Reading a nanobody interface on a bacterial DUF2283 protein

The starting design is a 126-residue nanobody that rests all three of its CDR loops against a bacterial DUF2283 domain-containing protein. All structures and binding outcomes here are computational predictions, and none has been measured.

Target sequence: MKLEYDAEADAAYIRLSDKLSHQTEEESDVCIVDYDEKGHVVAIELLSVFGFAGTSLYALVQKGLLSSENAESLLRELRNALVTA

Starting nanobody: QVQLQESGGGLVMTGGSLRLSCAVSGRIYVGYIIAWFRQAPGKEREFVSGMRLIGDETYSADSVKDRFTISRDKTKNTVYLQMNSLKPEDTAVYYCAAIRAGYVDLNTPASAYAYWGQGTQVTVSS

Folding the sequences together gives this model.
Amino acid sequence: MKLEYDAEADAAYIRLSDKLSHQTEEESDVCIVDYDEKGHVVAIELLSVFGFAGTSLYALVQKGLLSSENAESLLRELRNALVTA
Amino acid sequence: QVQLQESGGGLVMTGGSLRLSCAVSGRIYVGYIIAWFRQAPGKEREFVSGMRLIGDETYSADSVKDRFTISRDKTKNTVYLQMNSLKPEDTAVYYCAAIRAGYVDLNTPASAYAYWGQGTQVTVSS
């Protein structure tokens, strides 16, 4: 699991798998999810991270698309990126 | 959906320069790689240069890395390929292509790229 944060865009790209994206869905205005050919999540793109990262990640947890453990780990990493940005 | 349109191809003498443009229609998200491929007649498409839009990280094939530079204009949704010191072996149809930027690298085959432009011809003469 690798997270990249772009401070200029206030956007994050989270890689969960080394599989190729087969389909991309806008799960919300600020959350884009990439799926492989079997429907498993391979990446997450977050927009407006400062205001909406927590909401977006926990919505994916509630949909069964992300574990709560991974959501908490990602939020810690994003908070650290925002402090150092 | 992403739509791509190349322009800027043409005829140029050996040693000359061209700049190709890839205009992107639709919302371009930082989670894309935009890449240039080229295809000479009777050959497979080959990777030329690519850009991960998050962080503007660039990658180029060894055969062109000192002569070609990929860049973008964020305000125009356009990716460029600056081609300098052109050689006859650079003659090909040049395509821009897009893929979501998972663990994609230089070894990712052209068949994995989801979106393609129509191509622009570059011809380098002696």
């Amino acid at each position: 699991m690798k997270l990249e944060y772009d401070a200029e865009a206030d956007a994050a790209y989270i890689r969960l798998s080394d599989k190729l994206s087969h389909q991309t869905e806008e799960e919300s205005d600020v959350c884009i999810v990439d799926y492989d050919e079997k429907g498993h999540v391979v990446a997450i793109e977050l927009l407006s991270v400062f205001g909406f990262a927590g909401t977006s990640l926990y919505a994916l947890v509630q949909k069964g698309l992300l574990s709560s453990e991974n959501a908490e780990s990602l939020l810690r990493e994003l908070r650290n990126a925002l402090v150092t940005a | 959906q992403v739509q791509l349109q190349e322009s800027g191809g043409g005829l140029v003498m050996t040693g000359g320069s061209l700049r190709l443009s890839c205009a992107v229609s639709g919302r371009i998200y930082v989670g894309y790689i935009i890449a240039w491929f080229r295809q000479a007649p009777g050959k497979e498409r080959e990777f030329v240069s690519g850009m991960r839009l998050i962080g503007d990280e660039t990658y180029s094939a060894d055969s062109v890395k000192d002569r070609f530079t990929i860049s973008r204009d964020k305000t125009k949704n356009t990716v460029y390929l600056q081609m300098n010191s052109l050689k006859p072996e650079d003659t090909a149809v040049y395509y821009c292509a897009a893929i979501r930027a998972g663990y994609v690298d230089l070894n990712t085959p052209a068949s994995a790229y989801a979106y393609w432009g129509q191509g622009t011809q570059v011809t380098v003469s002696s």

Residues are numbered sequentially along each chain, without an antibody numbering scheme. In CDR1, the binder's Tyr29 lies against the target, while the backbones of Val30 and Gly31 hydrogen-bond to target Glu45. In CDR2, Arg52 pairs with target Glu4, and Ile54 rests on Glu4 and Tyr13. In CDR3, Arg100 forms salt bridges with target Asp34 and Glu45, Gly102 hydrogen-bonds to Tyr13 and Arg15, and Tyr103 lies against Arg15, Ser17 and Asp18. Framework Lys74 pairs with target Glu8. Every mutation is made in the binder and compared with the working design, the best one so far.

What does Leu53Ala + Thr108Ile do, given that Leu53 in CDR2 only grazes target Asp6 and Thr108 in CDR3 has no lasting contact? The pair is expected to hurt and is dropped. No reliable binding pose emerges. The contacts do not explain this, and neither mutation can be blamed individually.

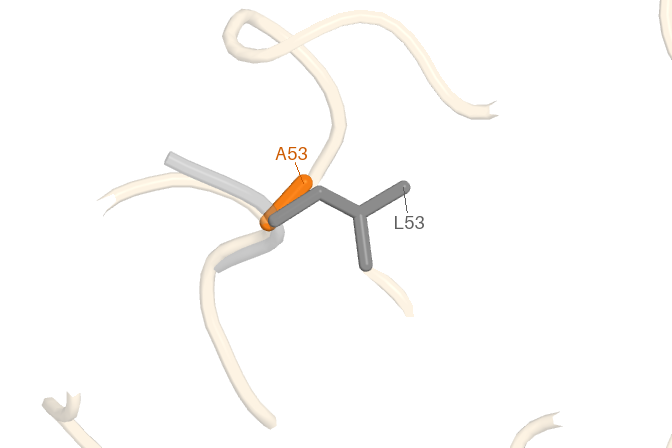
Leu53Ala, with no target residue near enough to draw; close-ups show the old side chain in gray, the new one in orange and target residues in blue. The close-ups each come from a single predicted structure, whose polar contacts are dashed; the text goes by what most predictions agree on, which may be fewer bonds.

Tyr29 in CDR1 hydrogen-bonds to target Glu26 and packs against Ile32, Glu45 and Leu47. How does Tyr29Val fare? It is expected to make little difference, so the working design stands. Valine keeps the three packing partners without the hydrogen bond, which suggests that bond is dispensable. Elsewhere, binder Tyr103 loses touch with target Arg15 and Ser17.

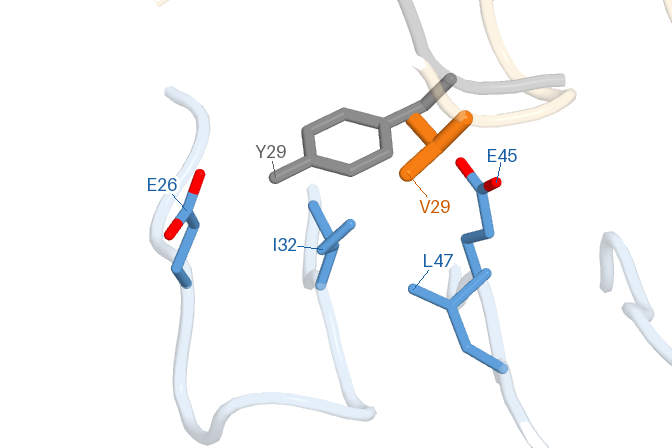
Tyr29Val with target Glu26, Ile32, Glu45 and Leu47.

What about Tyr29Leu, replacing the same tyrosine and its contacts? This is expected to help, and it enters the working design. Leucine also gives up the Glu26 bond and packs against target Ile32, Glu45 and Leu47. It probably fits this largely hydrophobic patch better than either the shorter valine or the bulkier tyrosine.

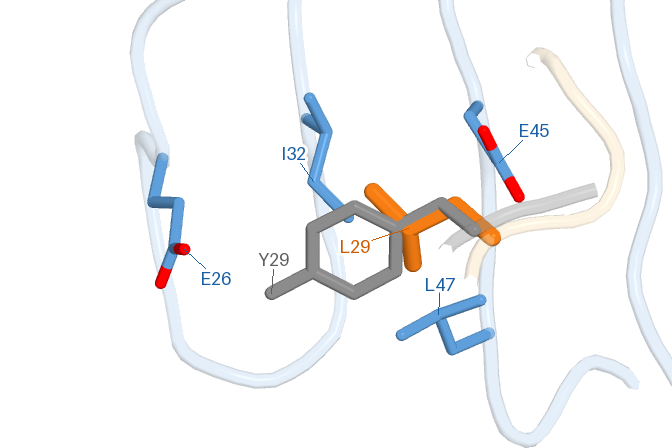
Tyr29Leu with target Glu26, Ile32, Glu45 and Leu47.

In CDR3, Ala101 touches target Tyr13, while Asn107 has no consistent partner. What follows from Ala101Ile + Asn107Ile? Together they are expected to help, and both are kept. Ile101 stays on Tyr13, and Ile107 remains clear of the target. Binder Arg72 gains a salt bridge to target Asp6, and Arg52 no longer sits near the like-charged Arg15. Binder Gly102 trades its bond to Arg15 for a backbone bond to Ser21, and Tyr103 leaves Asp18. The benefit may come from this resettling, but it cannot be assigned to either mutation.

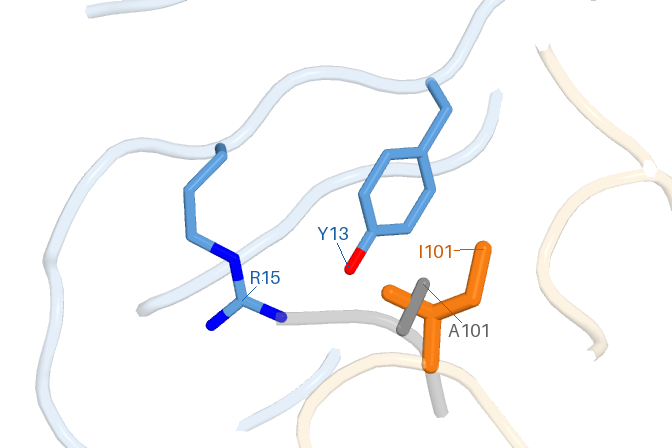
Ala101Ile with target Tyr13 and Arg15.

Val30 in CDR1 touches target Ala11 and Glu45. Tyr103 in CDR3 now lies along target Ser21, His22 and Gln23, hydrogen-bonding to Gln23 and Thr24. How does Val30Tyr + Tyr103Ser compare? It is expected to hurt and is set aside. Tyr30 keeps the backbone bond to Glu45 and packs on Ala9, Ala11 and Leu47, but Ser103 makes only a bond to the Ser21 backbone. Losing the ring at 103 is a plausible cause, though the pair leaves that uncertain.

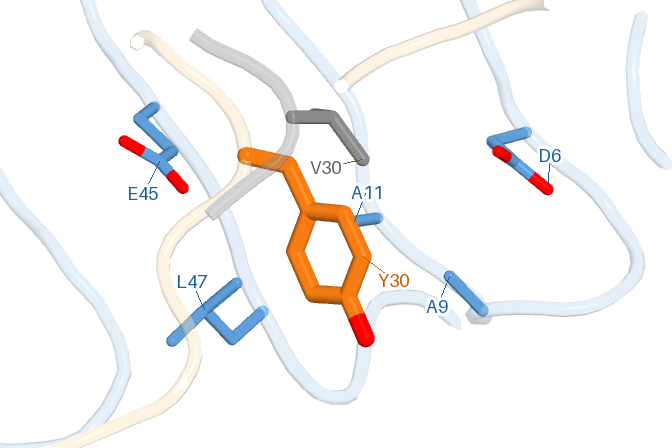
Val30Tyr with target Asp6, Ala9, Ala11, Glu45 and Leu47.

Ile54 in CDR2 rests on target Glu4, Tyr5, Asp6 and Tyr13. What happens with Ile54His? It is expected to hurt badly, leaving no trustworthy pose, and is rejected. A flat, polar ring probably cannot match the way isoleucine fits against these strand residues.

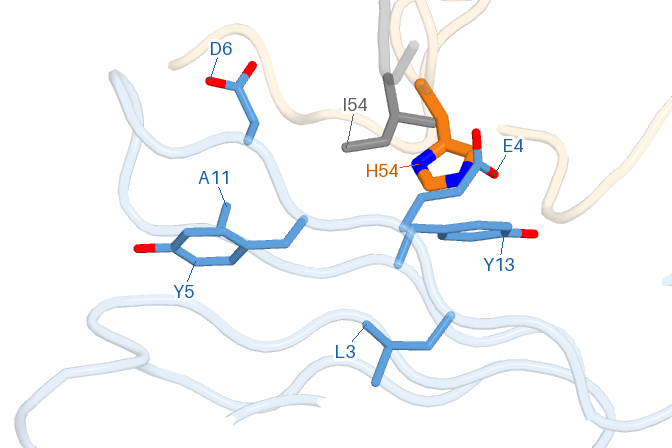
Ile54His, overlaid on the working design's pose, with target Leu3, Glu4, Tyr5, Asp6, Ala11 and Tyr13.

Arg27 in CDR1 forms a salt bridge with target Glu26 and a hydrogen bond to the Asp29 backbone. What is the effect of Arg27Leu? The mutation is expected to help and is carried forward. Leu27 makes no stable contact with the target, so the contacts do not account for the gain. Exposed salt bridges often contribute little, which may be why this one can be spared.

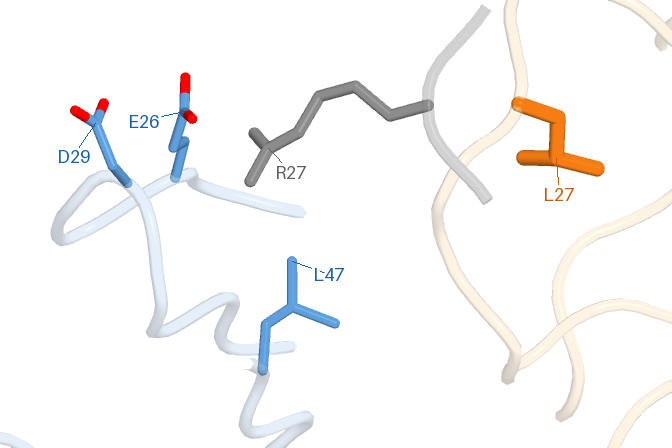
Arg27Leu with target Glu26, Asp29 and Leu47.

Next door, Ile28 only brushes target Leu47. What does Ile28Tyr bring? Binding is expected to stay about the same, and the mutation is not kept. Tyrosine also just brushes Leu47, so its extra bulk seems to go unused. A new contact between binder Asp105 and target Leu20 brings no evident benefit.

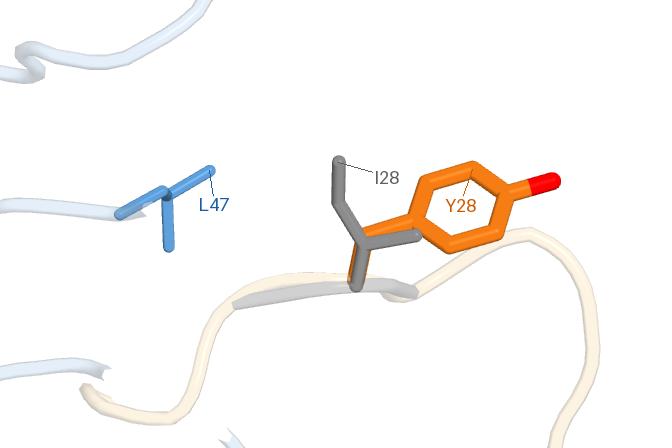
Ile28Tyr with target Leu47.

Gly31 in CDR1 hydrogen-bonds to target Glu45 through its backbone. Where does Gly31Asn lead? It is expected to hurt severely, with no dependable pose, so glycine stays. There may be no room for a side chain here, or the loop may need a backbone shape that favors glycine.

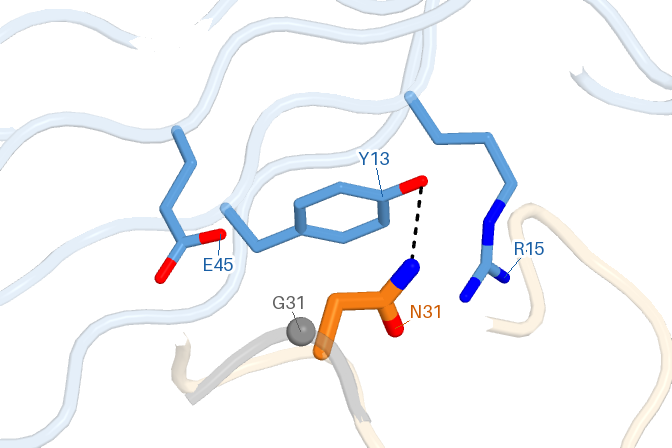
Gly31Asn with target Tyr13, Arg15 and Glu45.

Arg100 in CDR3 packs on target Thr24 and Asp34 and forms salt bridges with Asp34 and Glu45. How does the design respond to Arg100Gly? This is expected to hurt greatly and is discarded. The complex cannot be placed with confidence. Glycine removes both the packing and the charge that matches two acidic residues, and it may loosen the loop too.

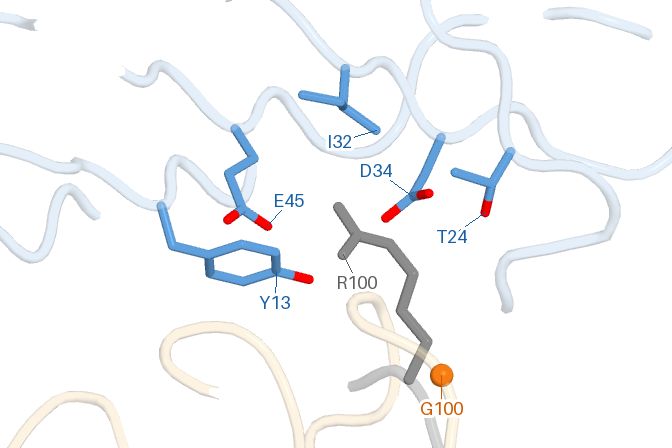
Arg100Gly, overlaid on the working design's pose, with target Tyr13, Thr24, Ile32, Asp34 and Glu45.

Arg52 in CDR2 makes a salt bridge with target Glu4. What comes of Arg52Met? It is expected to hurt badly, and arginine is retained. No convincing pose remains. Methionine is long and flexible but uncharged, so the positive charge facing Glu4 is probably what matters.

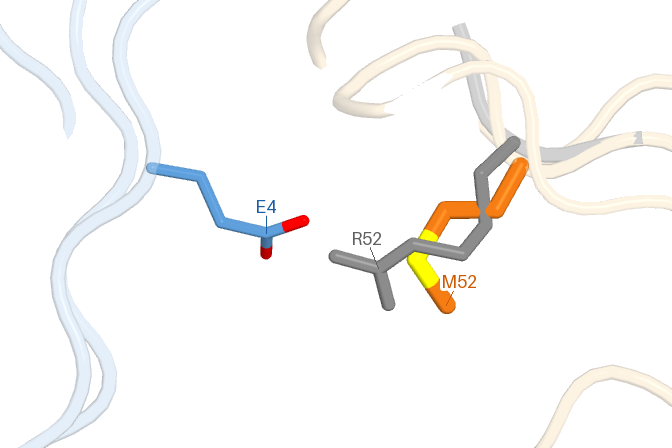
Arg52Met, overlaid on the working design's pose, with target Glu4.

Leu29 in CDR1 sits against target Ile32, Glu45 and Leu47. What does Leu29Gly do? It is expected to hurt a great deal and is not adopted. Glycine scarcely reaches Ile32 and Glu45, and the nanobody shifts. Binder Ile28 moves onto target Glu26 and Ile32, while Val30 loses Ala11 and Ile54 loses Glu4 and Tyr5. The side chain at 29 appears to help hold the whole pose in place.

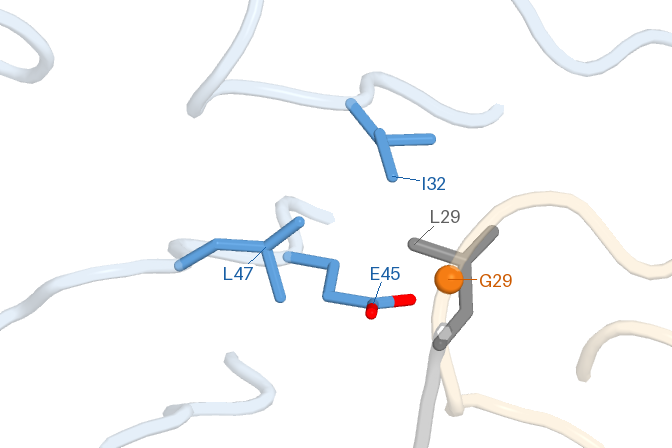
Leu29Gly with target Ile32, Glu45 and Leu47.

With the same three contacts at stake, how does Leu29Ile perform? It is expected to hurt, so leucine stays. Isoleucine retains only a faint contact with target Glu45. The two residues are isomers, which points to shape as the difference, although it is unclear why valine kept contacts that isoleucine loses.

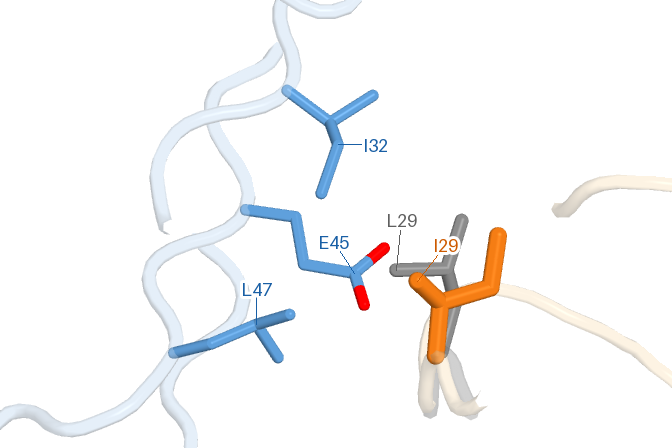
Leu29Ile with target Ile32, Glu45 and Leu47.

Leu53 in CDR2 still only grazes target Asp6. What is the result of Leu53Pro? It is expected to hurt severely, yields no credible pose and is rejected. Both designs that replace Leu53 lose the pose despite its slight contact, so it may support the loop that presents binder Arg52 and Ile54. Proline also restricts the backbone.

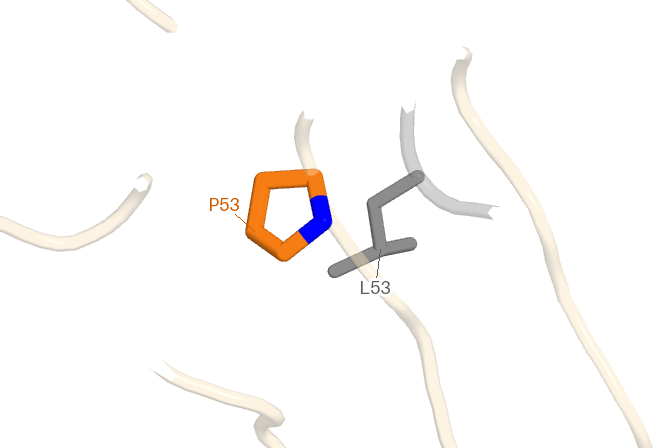
Leu53Pro, with no target residue near enough to draw.

Tyr103 in CDR3 covers target Ser21 through Gln23 and hydrogen-bonds to Gln23 and Thr24. How does Tyr103Val turn out? It is expected to hurt, and the working design is unchanged. Valine makes only glancing contact with target Leu20 and Ser21. Binder Arg100 also stops packing on Thr24 and Asp34, and Ile101 loses a backbone bond to Tyr13. Tyrosine's reach seems to help seat the rest of CDR3.

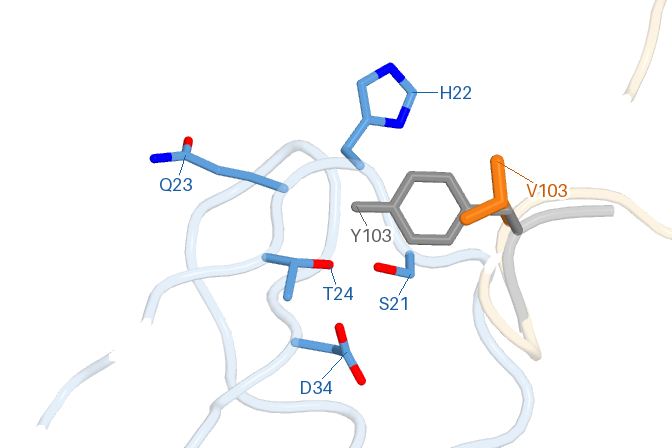
Tyr103Val with target Ser21, His22, Gln23, Thr24 and Asp34.

What about Leu29Phe + Tyr103Phe, with Leu29 on the target's Ile32, Glu45 and Leu47 and Tyr103 along Ser21 through Thr24? The combination is expected to hurt and is left out. Both phenylalanines keep the old packing partners, but Phe103 has no hydroxyl and loses the hydrogen bonds to Gln23 and Thr24. That loss, a poorer fit at 29, or both could be responsible.

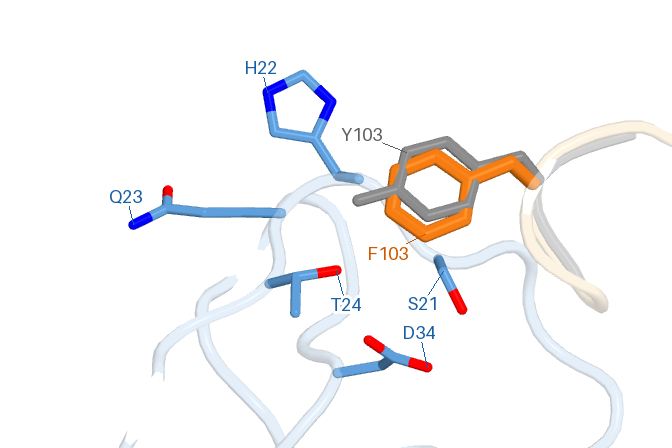
Tyr103Phe with target Ser21, His22, Gln23, Thr24 and Asp34.

The best design overall carries Arg27Leu + Tyr29Leu + Ala101Ile + Asn107Ile. It has a confidently modelled interface and is predicted to bind far better than the start.

Final nanobody: QVQLQESGGGLVMTGGSLRLSCAVSGLILVGYIIAWFRQAPGKEREFVSGMRLIGDETYSADSVKDRFTISRDKTKNTVYLQMNSLKPEDTAVYYCAAIRIGYVDLITPASAYAYWGQGTQVTVSS

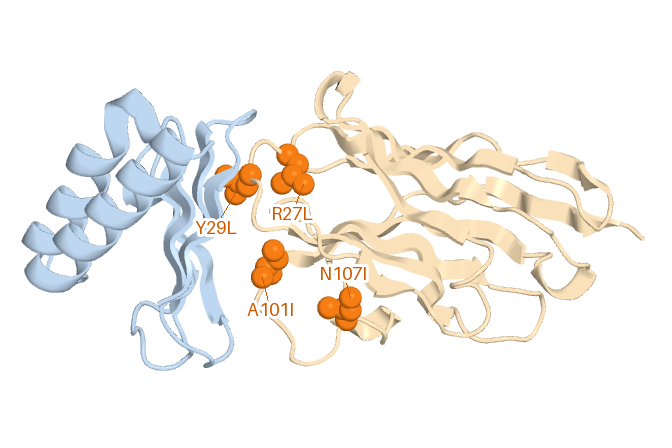
The final complex, with the target in pale blue, the binder in pale orange and the side chains that differ from the start as orange spheres.

For this target, the predictions favor hydrophobic side chains fitted to its strands and positive charges facing its acidic residues. Binder position 29 prefers leucine against target Ile32, Glu45 and Leu47, and position 54 suits isoleucine near Tyr13. Binder Arg52 answers target Glu4, and Arg100 answers Asp34 and Glu45, while framework Arg72 and Lys74 add salt bridges around Asp6 and Glu8. Position 103 favors tyrosine, which offers both packing and hydrogen bonds along target Ser21 through Thr24. Leucine at 27 is preferred to arginine, and the isoleucines at 101 and 107 are supported only as a pair. The predictions argue against removing the charge at 52 or 100, shrinking 103, putting glycine or isoleucine at 29 or histidine at 54, and disturbing Gly31 or Leu53, which seem to matter for the fit or shape of their loops.